Engineer: The target is a PqqD family protein from Streptomyces: MDAGPPLTEKSVVRRSTDIRVRKFRGSLLVARADSTLELDEVAEFVFKRLDGATTVRQIGELLSTEYDVSADEATADSVELLSELLACGMVTVAV

The starting binder is a nanobody: QVQLVESGGGSVQAGGSLRLSCAASGQTDSLRFLGWFRQAPGKEREGVAALLSRGRIKYYADSVKGRFTVSLDNAKNTVYLQMNSLKPEDTALYYCAAPDGPGTLDSDPDGYFYWGQGTQVTVSA

Structure prediction before any mutation:
Amino acid sequence: MDAGPPLTEKSVVRRSTDIRVRKFRGSLLVARADSTLELDEVAEFVFKRLDGATTVRQIGELLSTEYDVSADEATADSVELLSELLACGMVTVAV
Amino acid sequence: QVQLVESGGGSVQAGGSLRLSCAASGQTDSLRFLGWFRQAPGKEREGVAALLSRGRIKYYADSVKGRFTVSLDNAKNTVYLQMNSLKPEDTALYYCAAPDGPGTLDSDPDGYFYWGQGTQVTVSA
Repeated sequence: MDAGPPLTEKSVVRRSTDIRVRKFRGSLLVARADSTLELDEVAEFVFKRLDGATTVRQIGELLSTEYDVSADEATADSVELLSELLACGMVTVAV
Repeated sequence: QVQLVESGGGSVQAGGSLRLSCAASGQTDSLRFLGWFRQAPGKEREGVAALLSRGRIKYYADSVKGRFTVSLDNAKNTVYLQMNSLKPEDTALYYCAAPDGPGTLDSDPDGYFYWGQGTQVTVSA
């Protein structure tokens, strides 16, 4: 019954091993068991950088470079996005 | 506090399309999640589609995948449900809903706090 620790900008996140990923009409589809999520361009950018070694802060910095947003805002958005993927079982915390 | 108002329901023949709207007003700062639910007569309310992360993540129930598309118009604080290739089994009262905090994708209406009044969709054979 462990909920796991909440994500922070220092967290390292990894894709779950039992997911399936495909591209559909410009969106990334990520599926696990009884759930399928459609990720937009920004969510896809974040998701593709989940390598088990890059922190959420570092992902946010990459996102801010690619898009016209501050690194702090991009990091906070990444924490929110990844927390939702964690709750859905699509990612895990690598630590 | 958030107020949700659905519109766009109606009657169509099987194979037809409808677009539902969910207009949100009030304290929409926390409106990061919005779910579409439906309830057919004599059945429990079930989740149909959802937007998470301000539209960056979308969820669809298996029964509607490929036929329904959810989208967000941030300027109007309005979420749309585009329903294509409608079937008689899609007949239901459709609701939009939002949680009172962080939500999760699921078909469990108990995780949602704010609800609209519903809009009827009827699909004839």

Where is the site?

Analyst: It spans the target's strand from Thr36 to Leu39, loop residue Asp40, and helical residues Val42, Ala43, Asp77, Glu80, Leu81, Ser83, Glu84, Leu85, Ala87 and Cys88. Numbering runs sequentially along each chain, with no antibody scheme. All structures and binding outcomes here are predicted, not measured.

Engineer: With the starting design as the reference, what do R56K and I57P in the binder's CDR2 do?

Analyst: Predicted affinity falls, so the reference stays. Neither design has a reliable placement on the target, leaving no contacts to explain the difference.

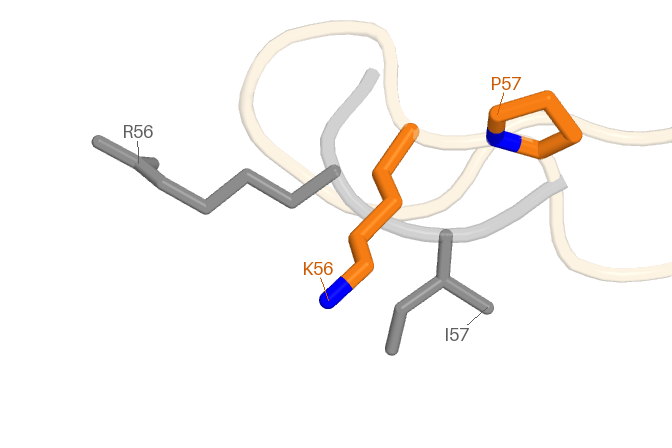
R56K and I57P, with the old binder laid onto the new pose, old side chains gray and new ones orange; target residues, otherwise blue, are too distant to appear. These views use one predicted model apiece and draw its polar contacts as dashes; a bond that most other predictions lack is treated as absent in the text.

Engineer: What about S53Q, in the same loop?

Analyst: This mutant comes out behind in the prediction and is dropped. Its position on the target remains uncertain, so the cause is unclear.

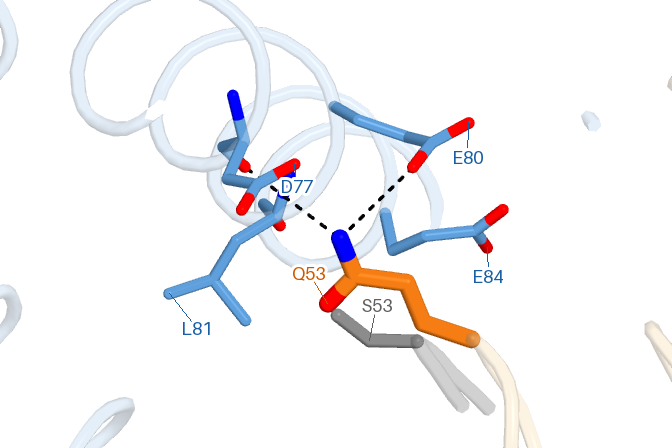
S53Q with target residues Asp77, Glu80, Leu81 and Glu84.

Engineer: And S53A?

Analyst: Predicted affinity rises, making this the reference. The binder now adopts a well-defined pose, with its Ala53 against the target's Leu81. A small nonpolar methyl group probably suits that leucine better than polar serine or the longer glutamine.

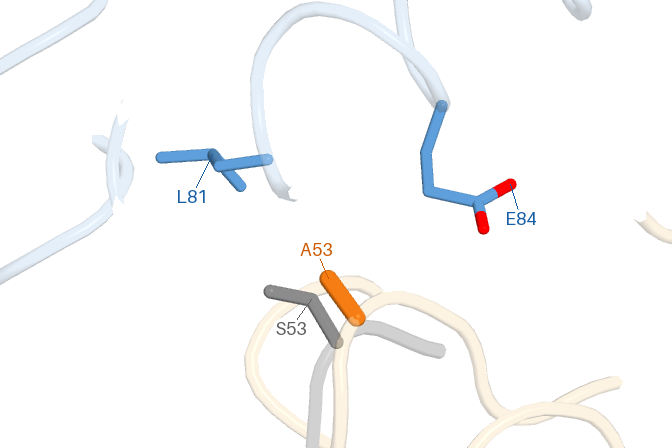
S53A with target residues Leu81 and Glu84.

Engineer: How does Y59R in CDR2 fare?

Analyst: Predicted affinity is about unchanged, and tyrosine stays. The binder's Tyr59 rests against target Ser35 and Leu37. Arginine keeps only the Leu37 contact, and binder Lys65 loses its hydrogen bond to target Thr36. Arginine's hydrocarbon stem may stand in adequately for the ring.

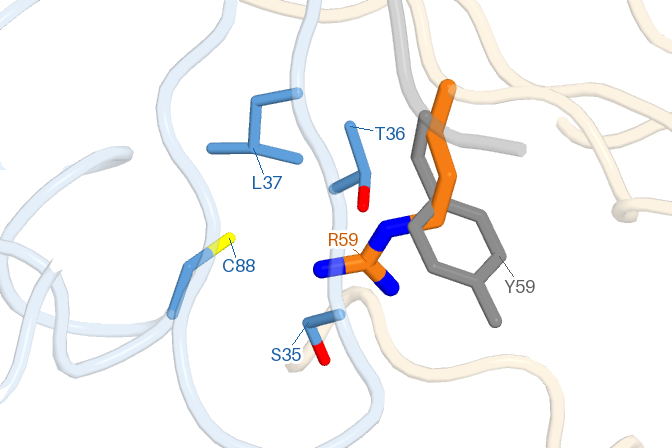
Y59R with target residues Ser35, Thr36, Leu37 and Cys88.

Engineer: What happens with R54E and I57K, both in CDR2?

Analyst: They bring a large predicted loss and are discarded. In the reference, binder Arg54 forms a salt bridge with target Glu80, while binder Ile57 nestles against target Leu37, Leu81 and Leu85. The mutant has no dependable pose. Putting an acid beside an acid and a charge among leucines could each hurt, but their effects cannot be separated.

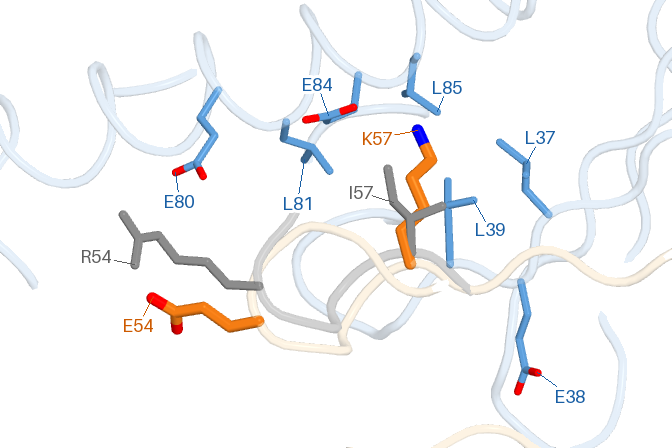
R54E and I57K laid onto the earlier design's pose, with target residues including Leu37, Glu80, Leu81 and Leu85.

Engineer: What does I57L do?

Analyst: It comes out about level in the prediction, so Ile57 remains. Leucine still meets the target's Leu81 and Leu85 but trades Leu37 for Leu39, and binder Tyr59 also loses Leu37. This hydrophobic patch seems to accept either isomer.

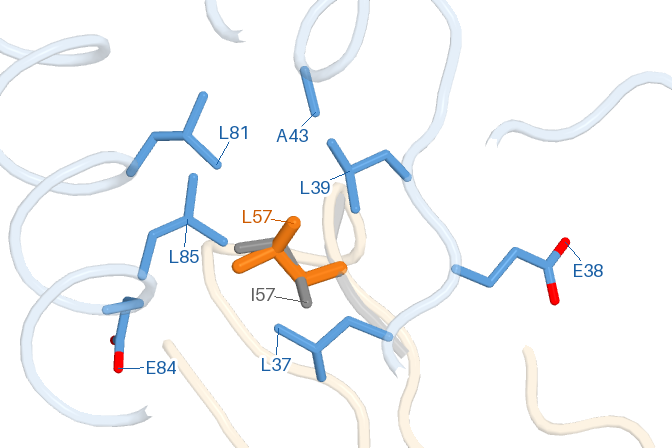
I57L with target residues including Leu37, Leu39, Leu81 and Leu85.

Engineer: How about F33V in CDR1 with G103L in CDR3?

Analyst: Predicted affinity increases, and both replacements enter the reference. Binder Phe33 lies against target Glu84, which valine only grazes. Binder Gly103 has no consistent partner, while leucine just reaches target Ala87. The binder's Arg32 switches its salt bridge from target Glu80 to Glu84, and its Leu105 leaves target Cys88. These contacts do not clearly explain the gain, and neither replacement can take sole credit.

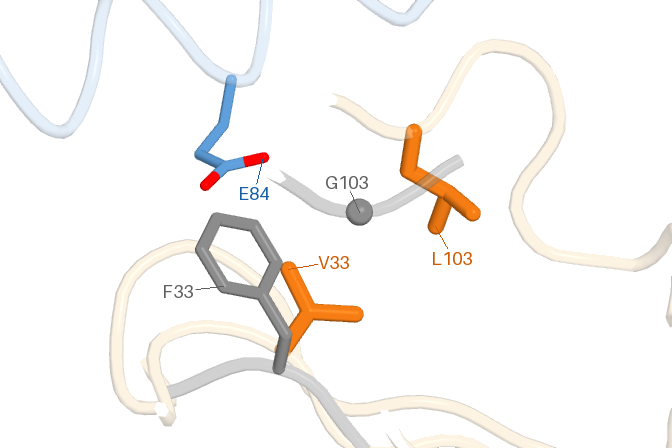
F33V and G103L with target residue Glu84.

Engineer: What comes of A53Q?

Analyst: Predicted affinity falls sharply, so alanine is kept. Binder Ala53 sits against target Leu81, whereas glutamine leaves the whole pose uncertain. Together with S53Q, this suggests that a long polar side chain fits poorly here.

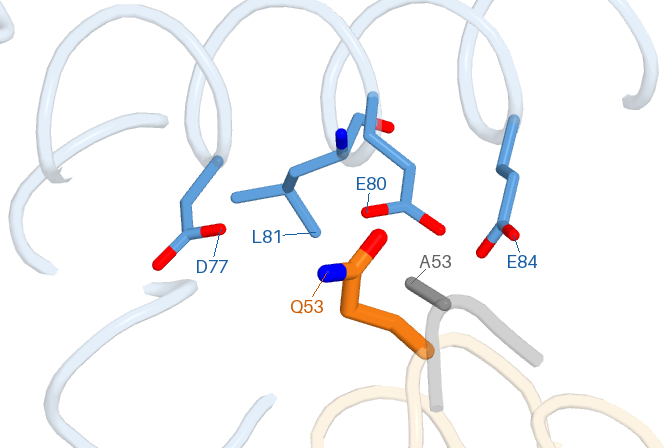
A53Q with target residues Asp77, Glu80, Leu81 and Glu84.

Engineer: And R54N?

Analyst: The mutant comes out far behind in the prediction, and the reference holds. Binder Arg54 both touches target Glu80 and pairs with its charge; the shorter, neutral asparagine finds no lasting partner. The binder's Arg32 and Ala53 also lose their packing against target Glu80 and Leu81, respectively. Binder Leu52 gains contact with target Glu84, and binder Tyr59 with target Ser35, while binder Tyr60 makes a backbone hydrogen bond to target Thr36. Apparently these cannot replace arginine's hold on the acidic helix.

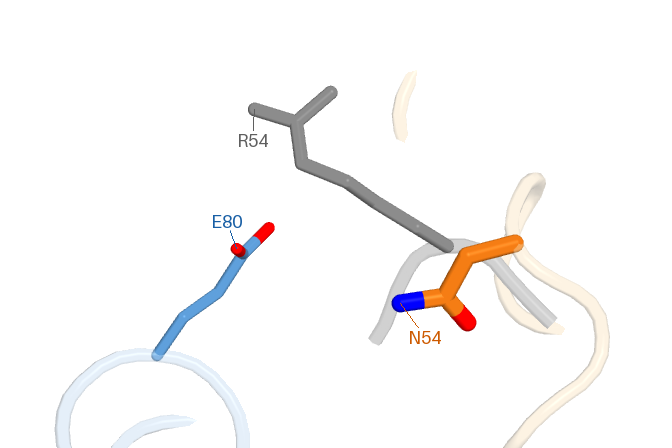
R54N with target residue Glu80.

Engineer: What do D106L and F113A in CDR3 give?

Analyst: A predicted gain, and both are carried forward. Binder Asp106 only brushes target Ser35 and Leu37, whereas leucine settles against target Cys88. Binder position 113 has no stable target contact either way, and binder Arg32 stops packing against target Glu80. Trading a charge for a hydrophobic group plausibly suits this nonpolar area, but neither replacement is tested alone.

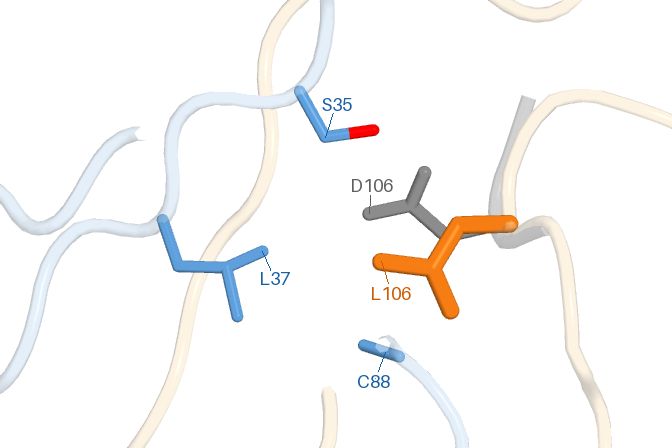
D106L with target residues Ser35, Leu37 and Cys88.

Engineer: How does R32N in CDR1 with Y59P compare?

Analyst: Predicted affinity is much lower, and neither is kept. Binder Arg32 has packing and a salt bridge with target Glu84, and asparagine loses both. Proline retains tyrosine's contact with target Leu37, but binder Leu106 leaves target Cys88. The binder's Lys58 and Asp62 gain contacts with target Glu38 and Asp34, respectively, and its Tyr60 gains a backbone hydrogen bond to target Thr36. The lost charge pair, proline's backbone constraint or both could be responsible.

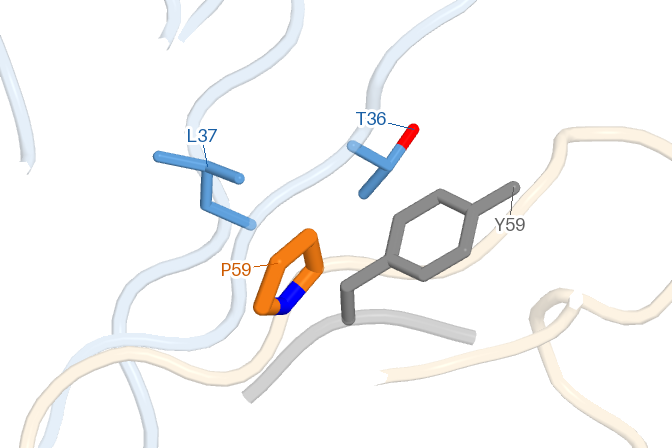
Y59P with target residues Thr36 and Leu37.

Engineer: What about A53I with R54Y?

Analyst: Predicted affinity decreases steeply, so the reference stands. A pose with binder Ala53 on target Leu81 and binder Arg54 paired with target Glu80 gives way to an uncertain placement. Crowding at 53 and lost charge at 54 both fit earlier mutants, though their shares are unknown.

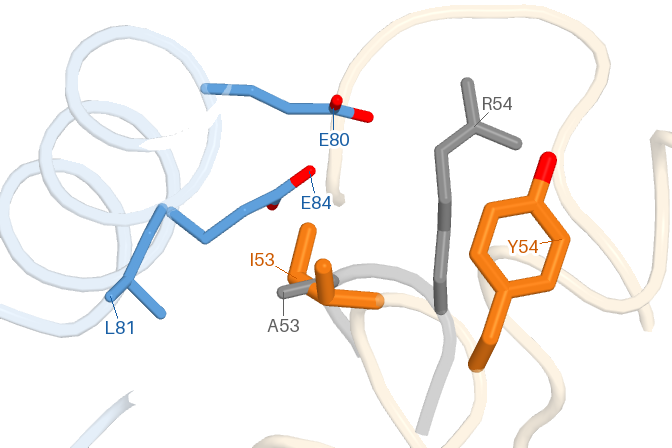
A53I and R54Y with target residues Glu80, Leu81 and Glu84.

Engineer: And K58R in CDR2 with L106Y?

Analyst: There is little change in predicted affinity, so neither is adopted. Binder Arg58 keeps lysine's backbone hydrogen bond to target Glu38, adding packing and a salt bridge there. Binder Tyr106 keeps the contact with target Cys88 and adds hydrogen bonds to the side chain and backbone of target Glu84. The cost of stripping water from these polar groups may offset their new bonds.

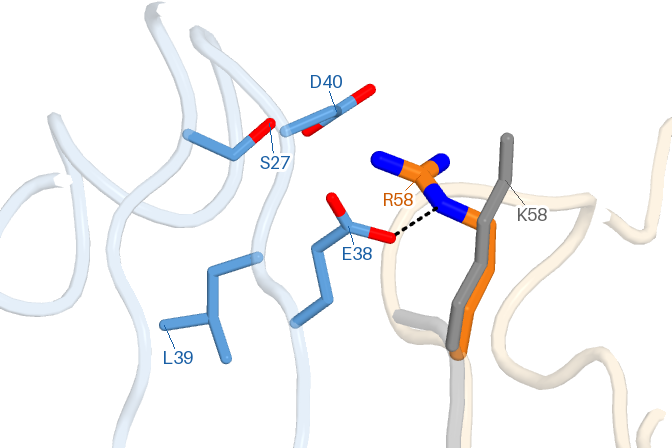
K58R with target residues Ser27, Glu38, Leu39 and Asp40.

Engineer: What does V33H do?

Analyst: This mutant comes out ahead in the prediction and becomes the reference. Where valine scarcely reaches target Glu84, binder His33 forms a hydrogen bond to it. Binder Arg32 moves its salt bridge from target Glu84 back to Glu80, and binder Leu106 loses target Cys88. Giving each glutamate a polar partner from CDR1 may explain the gain.

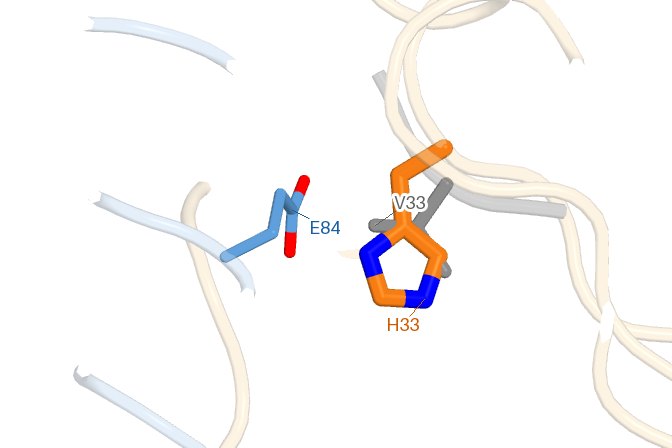
V33H with target residue Glu84.

Engineer: How does L52M in CDR2 fare?

Analyst: Predicted affinity holds roughly steady, and leucine stays. Both side chains lie against target Glu84, so methionine seems to supply a similar nonpolar surface.

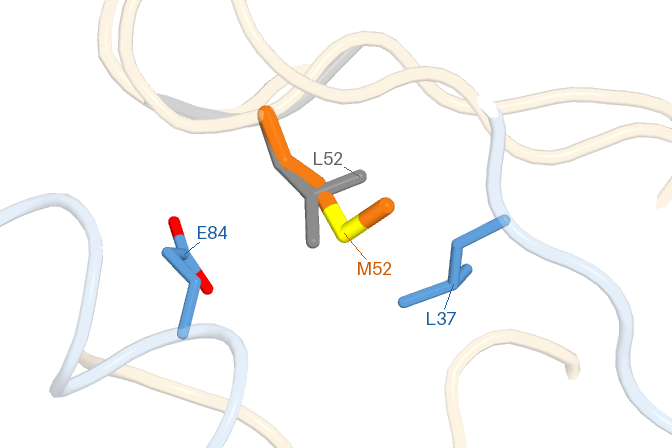
L52M with target residues Leu37 and Glu84.

Engineer: What happens with R54H and L106F?

Analyst: Predicted affinity is lower, and the pair is dropped. In this reference, binder Arg54 forms salt bridges with target Asp77 and Glu80; histidine offers only a hydrogen bond to Glu80. Binder Leu106 skims target Leu37, while phenylalanine presses against both Leu37 and Cys88. Binder Tyr60 loses contact with target Glu38. The lost salt bridges may outweigh the added packing, though the replacements are not separated.

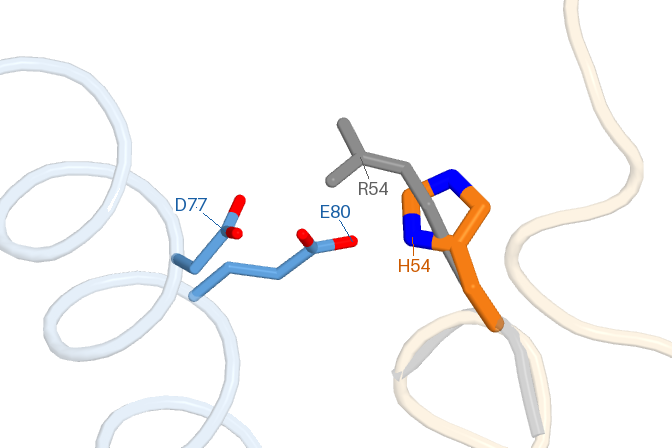
R54H with target residues Asp77 and Glu80.

Engineer: Which design is best overall?

Analyst: The reference established by V33H, which comes out far ahead of the start in the prediction and has a confidently modelled interface. Relative to the start, it carries F33H, S53A, G103L, D106L and F113A: QVQLVESGGGSVQAGGSLRLSCAASGQTDSLRHLGWFRQAPGKEREGVAALLARGRIKYYADSVKGRFTVSLDNAKNTVYLQMNSLKPEDTALYYCAAPDGPLTLLSDPDGYAYWGQGTQVTVSA

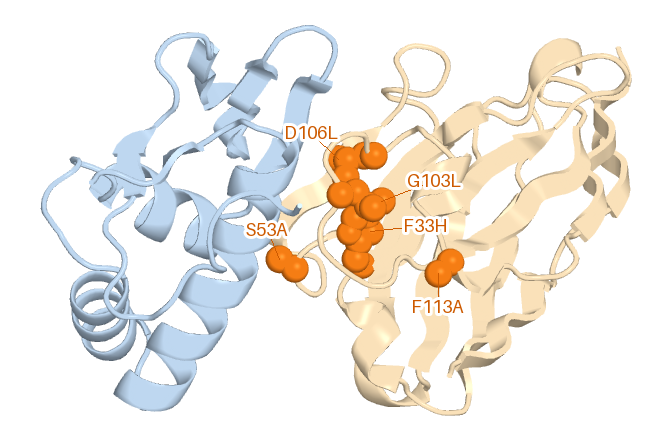
The final complex, with the target pale blue, the binder pale orange and side chains that differ from the start as orange spheres.

Engineer: What does this target want from a binder?

Analyst: The predictions favor positive and hydrogen-bonding partners for its acidic helix: binder Arg54 for target Asp77 and Glu80, binder Arg32 for Glu80, and binder His33 for Glu84. Against the target's leucines they favor small alanine at binder position 53 and isoleucine or leucine at 57.

Along the target's strand and loop, binder Lys58 and Arg56 make backbone hydrogen bonds to Glu38 and Asp40, respectively, with Arg56 adding a salt bridge. The binder's Tyr59 and Tyr60 cover that strand, while its Leu52, Pro102 and Thr104 meet the helix. Methionine at 52 and arginine at 59 are tolerated without predicted gain.

The predictions argue against enlarging position 53 or removing the positive charge at 54. Less certainly, because these replacements come in pairs, they disfavor lysine or proline at 57, proline at 59 and asparagine at 32.